A minibinder against a Toprim domain-containing protein from Bacillaceae

The surface covered by the binder was mostly helical, with exposed nonpolar side chains lying beside positively charged ones and a short loop at one edge. It belonged to a Toprim domain-containing protein from Bacillaceae, and the sequence used may represent one domain of that protein. All structures and outcomes here were computed, and none rests on a binding measurement.

Target sequence: MAKVFSEKVILVEGRSDKLKLLTILAEATEIVCTNGTISNVKLEEILSPLEELPIYAFLDSDKSGEQIRSVVRKVYPEAIHLYTNPVYGEVANTPLDVLASILQRAKIKVKKEFLS

Starting binder, 93 residues: HHKKKKSVFVLVIEEYFNKSKEKEIEVEEGKSVEVEFEFKSKGDIVAVEVGEDIYAAKIKDGKETVLADNKNAKILAEKDGNDITVTVTVKNQ

Folding the sequences together gives this model.
Amino acid sequence: MAKVFSEKVILVEGRSDKLKLLTILAEATEIVCTNGTISNVKLEEILSPLEELPIYAFLDSDKSGEQIRSVVRKVYPEAIHLYTNPVYGEVANTPLDVLASILQRAKIKVKKEFLS
Amino acid sequence: HHKKKKSVFVLVIEEYFNKSKEKEIEVEEGKSVEVEFEFKSKGDIVAVEVGEDIYAAKIKDGKETVLADNKNAKILAEKDGNDITVTVTVKNQ
Repeated sequence: MAKVFSEKVILVEGRSDKLKLLTILAEATEIVCTNGTISNVKLEEILSPLEELPIYAFLDSDKSGEQIRSVVRKVYPEAIHLYTNPVYGEVANTPLDVLASILQRAKIKVKKEFLS
Repeated sequence: HHKKKKSVFVLVIEEYFNKSKEKEIEVEEGKSVEVEFEFKSKGDIVAVEVGEDIYAAKIKDGKETVLADNKNAKILAEKDGNDITVTVTVKNQ
């Protein structure tokens, strides 16, 4: 049967983040969860099979998220970092239309119903 | 008898917050297991992860919405005001 290849990889912190993004995305995207903690070794285990694809880090705007971003910058310097507005703090607390706007600005296809 | 363990994760998406519940089930080969999730929420978008499959839909007050009806799962959501019931039938075929 035909295979569907992901066009991009998005790194998020948890399952709620993953499901929210998949609700709004309109292109094949691999979403990988850090699940709160990550080392250089663990990050490479998760991402090495996917590193040919553009990698995006869409993590929370807090200490935990910044620790993970620091590792991502070190291991995958080409990765693109996306940020939610600090008023929300977390991706999970960000409204879907705001998430869709952030993704669209990064040239990631989103479903039109979530754009203003 | 071959049994599969599956996680069912349900997310109800509110504007600024989400509510989630998760259940693990075992399904015998050729059988199905039904699990029910109840939420008190103003949210109108439901997302469900069963194994590696993800389903999502906007739900409407007073209506039953089918999120999935396929060989792997049947997923229904019902909204009555702030009462949301998500019923997931997981199939092992």

In the starting model, the binder laid its β-strands across the target helix running through R15, S16, K18, L19, K20, L22 and T23. A binder loop reached a neighbouring patch that included target Y88, A92 and P95. Each mutant was made from the best design so far, the incumbent, and compared with it. All changes named are in the binder.

With L11N, computed binding went down sharply. The leucine, on the first strand, had rested against target S16 and L19, and the mutant could not be placed reliably on the target. Asparagine is similar in size but polar, so it probably made a poor partner for L19.

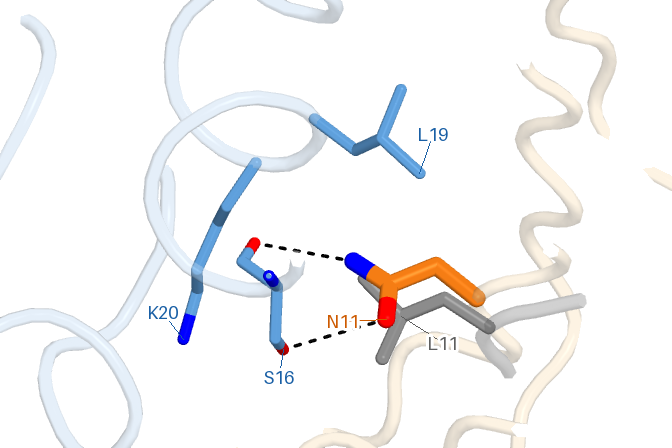
L11N beside target S16, L19 and K20, with the old side chain in gray, the new one in orange and target residues in blue. Throughout, dashed lines are the polar contacts of just the one model drawn; the text goes by what most predictions agree on, which may be fewer bonds.

E15A was predicted to bind much more weakly. This loop glutamate had only grazed target T94 and P95, yet with alanine no trustworthy binding mode emerged. Such light contacts did not explain the loss.

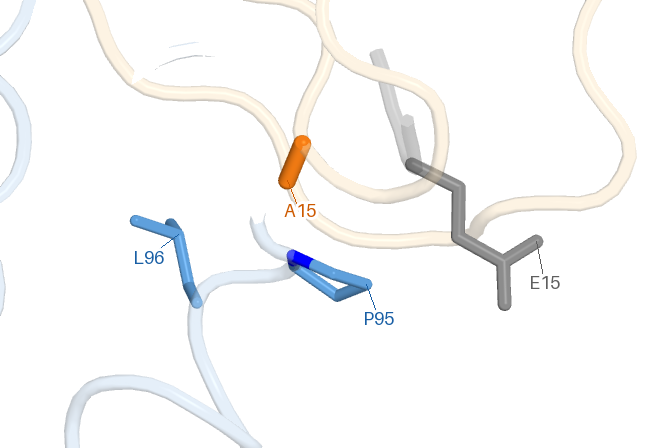
E15A, shown with target P95 and L96.

E15P underperformed badly in silico, again leaving the complex uncertain. Proline restricts the backbone, but alanine had also fared poorly, so the likelier common cause was removal of the glutamate, perhaps through its charge or its influence on the loop.

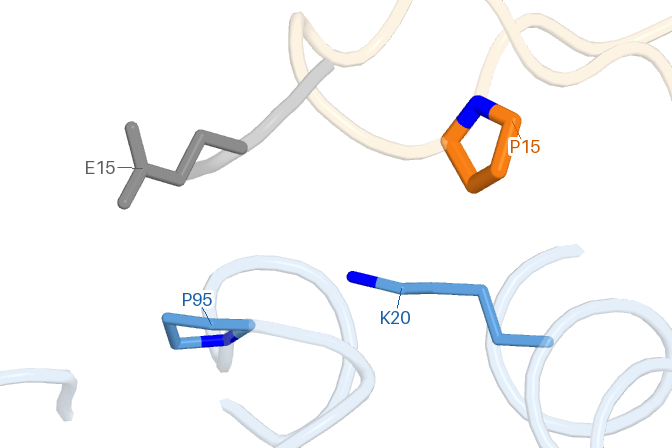
E15P laid onto the earlier design's pose, near target K20 and P95.

The N18E mutant was expected to be a far weaker binder. On the second strand, the asparagine had lain against target K20 and hydrogen-bonded to the backbone of target A92. Glutamate gave no dependable model of the complex. Although a nearby lysine might seem to invite an acid, a longer, charged side chain may have been hard to accommodate here.

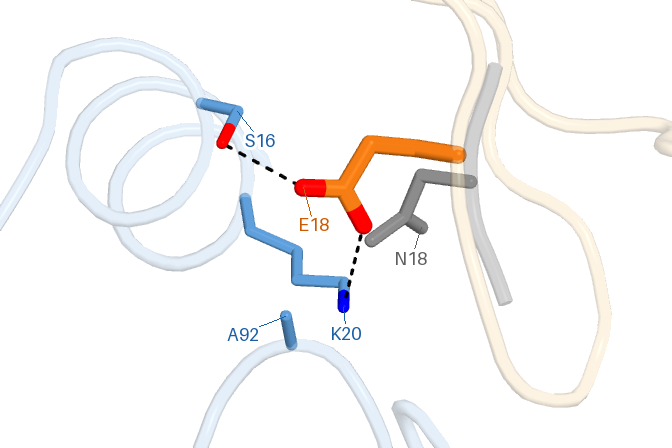
N18E with target S16, K20 and A92.

Y16D lowered computed binding. The loop tyrosine had leaned on target Y88 and P95, and the mutant's placement was unresolved. Aromatic rings stack well against proline and other aromatics, which a short, charged aspartate cannot imitate.

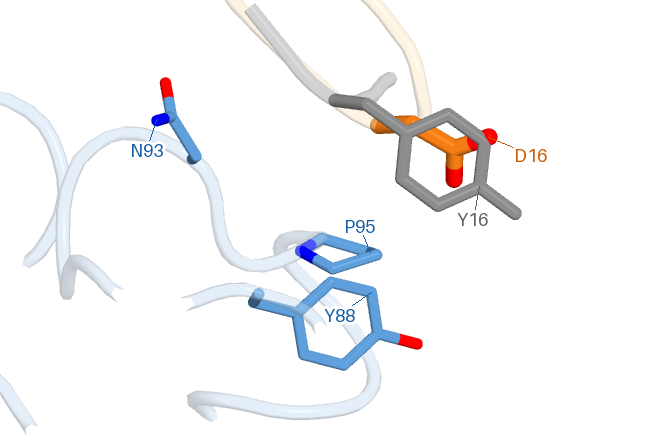
Y16D next to target Y88, N93 and P95.

N18V outperformed the incumbent in silico. Valine kept the contact with target K20 but gave up the hydrogen bond to A92, while binder A56 loosened its contact with target T23. The hydrogen bond was evidently dispensable. Valine favors β-strands and can lie along the hydrocarbon stem of a lysine, which may explain why it helped where glutamate had not. N18V was carried forward as the new incumbent.

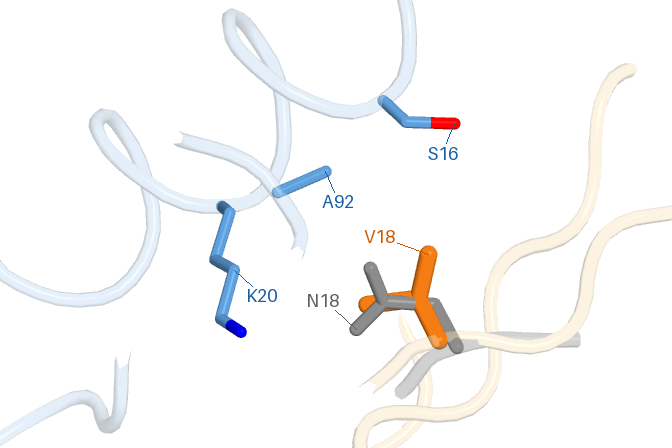
N18V with target S16, K20 and A92.

Computed binding fell steeply with F17L. The phenylalanine, in the binder loop, had made only marginal contact with target A92 and N93, and the leucine mutant had no reliable docked arrangement. The ring may have supported the loop's shape, but the contacts offered no clear explanation.

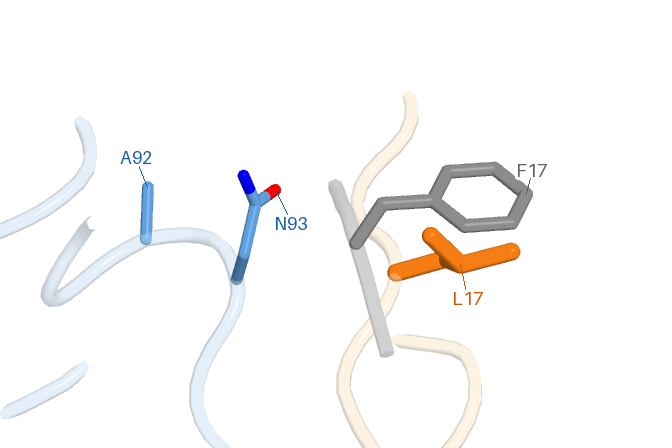
F17L alongside target A92 and N93.

Y16D, now on the N18V background, was predicted to bind far more weakly. This time the complex could be examined. In place of tyrosine's contacts with target Y88 and P95, aspartate merely brushed target K20 and the stretch from A92 to P95. Binder F17 settled against target N93, which apparently did not make up for the lost ring.

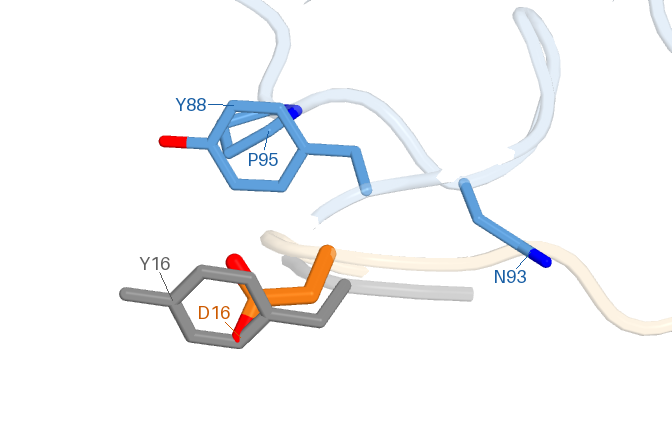
Y16D in the N18V design, with target Y88, N93 and P95.

I54F was expected to be a much stronger binder. On the fifth strand, isoleucine had covered target L19 and L22. Phenylalanine retained both and extended to T23, and binder I13 also came into contact with T23. The broader ring probably buried this nonpolar face of the helix more completely. The incumbent became N18V/I54F.

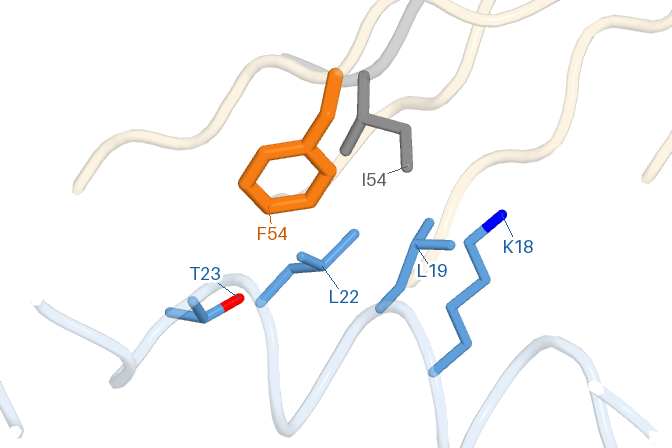
I54F with target K18, L19, L22 and T23.

After I13L, computed binding dropped a long way. This first-strand isoleucine had fitted against target K20, T23 and L96, whereas leucine left the binder's position in doubt. The two are isomers, so shape probably mattered: isoleucine branches nearer the backbone and suits a strand better.

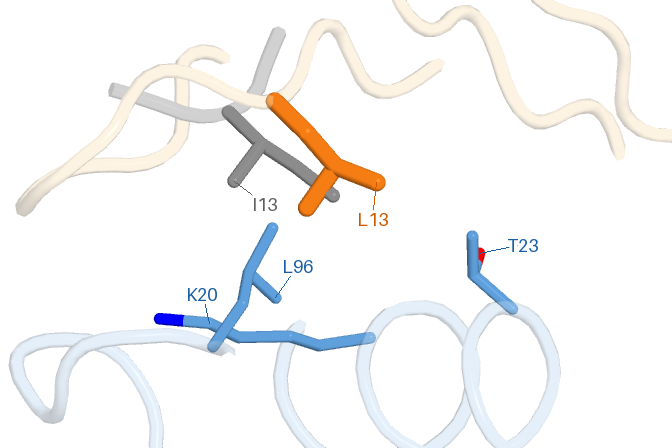
I13L among target K20, T23 and L96.

F9Q underperformed by a wide margin in silico. The first-strand phenylalanine had spread over target R15, S16 and L19, and no convincing complex was found with glutamine. A flexible amide was presumably a poor substitute for a flat ring against leucine and the arginine side chain.

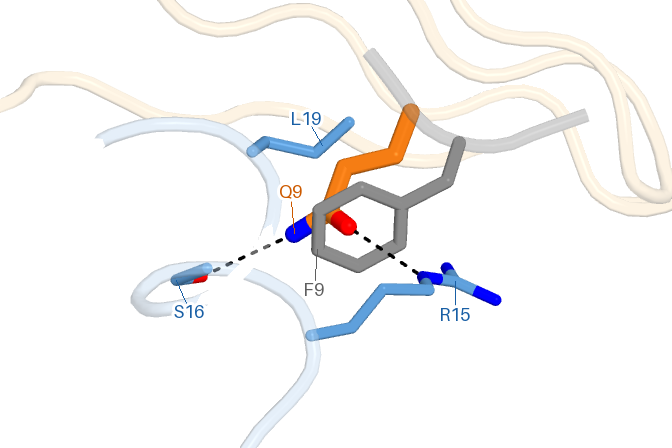
F9Q facing target R15, S16 and L19.

The prediction for E49N was much weaker binding. From the fourth strand, glutamate had formed salt bridges with target R15 and K18 while touching L19. Asparagine kept the L19 contact but lost the salt bridges, suggesting that the charge pairing was this position's main contribution.

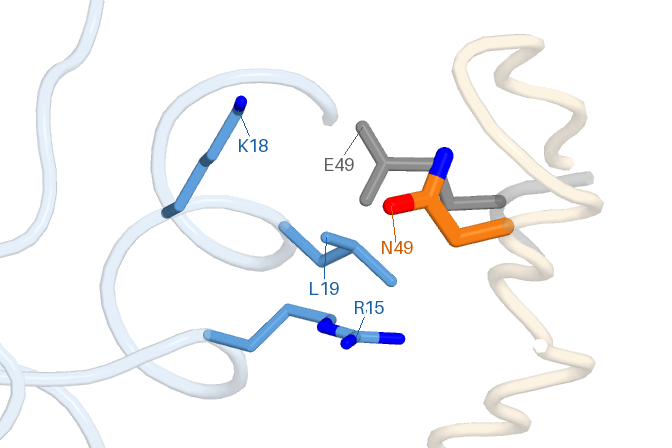
E49N with target R15, K18 and L19.

E14T sent computed binding down substantially. The loop glutamate had just skimmed target K20, and threonine made no persistent contact with the target. Binder Y16 also lost its contact with target Y88, so the change may have shifted the loop as well as removing a charge near the lysine.

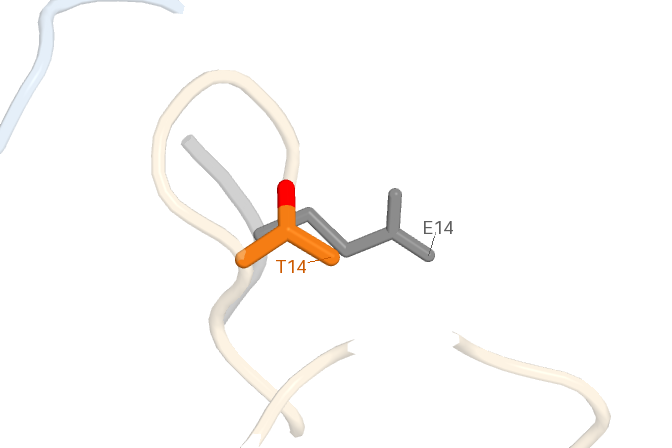
E14T, with no target residue close enough to be drawn.

A56L was expected to be a far weaker binder. The fifth-strand alanine had only lightly met target T23, and the leucine mutant could not be positioned with any certainty. There may have been too little room for a larger side chain.

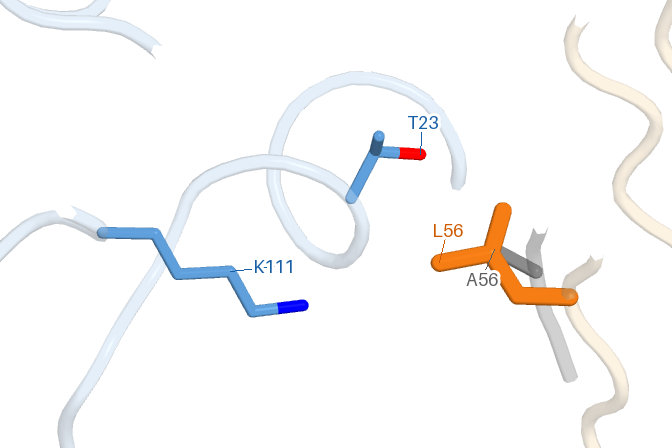
A56L near target T23 and K111.

S20F underperformed in silico. The second-strand serine had scarcely reached target S16. Phenylalanine gained a contact with target R15, but binder A47 lost its contact with target L19. The added bulk may have nudged the sheet away from a more useful interaction.

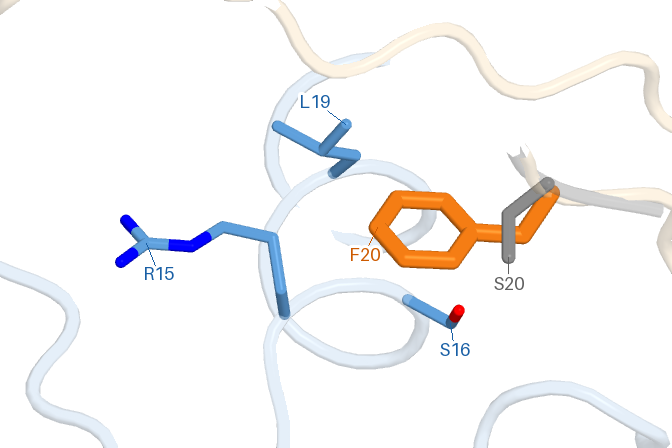
S20F with target R15, S16 and L19.

E49K was predicted to bind much more weakly. It replaced the acid paired with target R15 and K18 by a positive charge, and no credible pose remained. Like asparagine, lysine could not make those salt bridges, and it probably added repulsion.

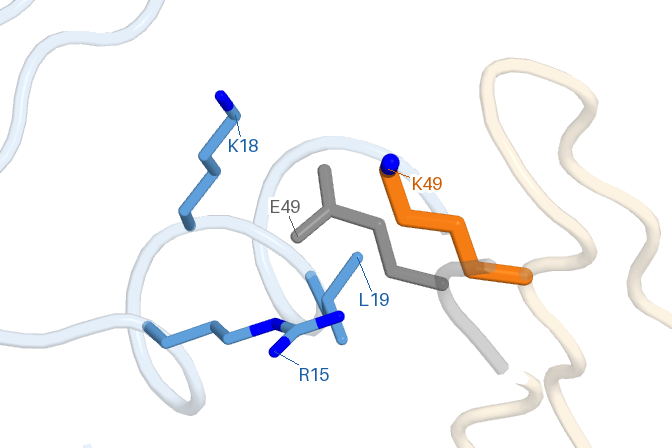
E49K beside target R15, K18 and L19.

The best design overall was N18V/I54F. It had a confidently modelled interface and was predicted to bind far more tightly than the starting binder.

Final binder: HHKKKKSVFVLVIEEYFVKSKEKEIEVEEGKSVEVEFEFKSKGDIVAVEVGEDFYAAKIKDGKETVLADNKNAKILAEKDGNDITVTVTVKNQ

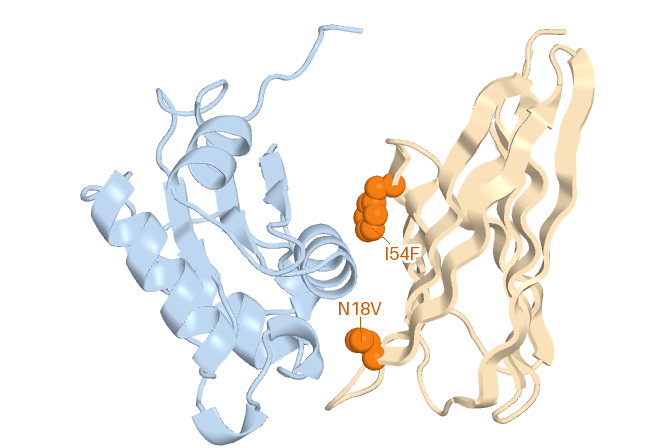
The whole final complex, with the target in pale blue, the binder in pale orange and the side chains that differ from the start as orange spheres.

For this target, the predictions favored a nonpolar sheet face centred on target L19, which was surrounded by binder F9, L11, A47 and F54. They preferred aromatic rings at binder positions 9 and 54, leucine at 11, and the β-branched I13 and V18 against target K20. Binder Y16 supplied a further ring against target Y88 and P95. The target's positive edge called for an acid at binder position 49, paired with R15 and K18. Binder E22 and S7 also engaged R15 in the final model, though neither was tested.

The predictions argued against polar replacements at binder positions 9, 11 and 16, glutamate at 18, a neutral or positive residue at 49, and bulk at 20 or 56. They also favored keeping binder E14, E15 and F17, because the loop tolerated none of the changes tried, even where its contact with the target looked slight.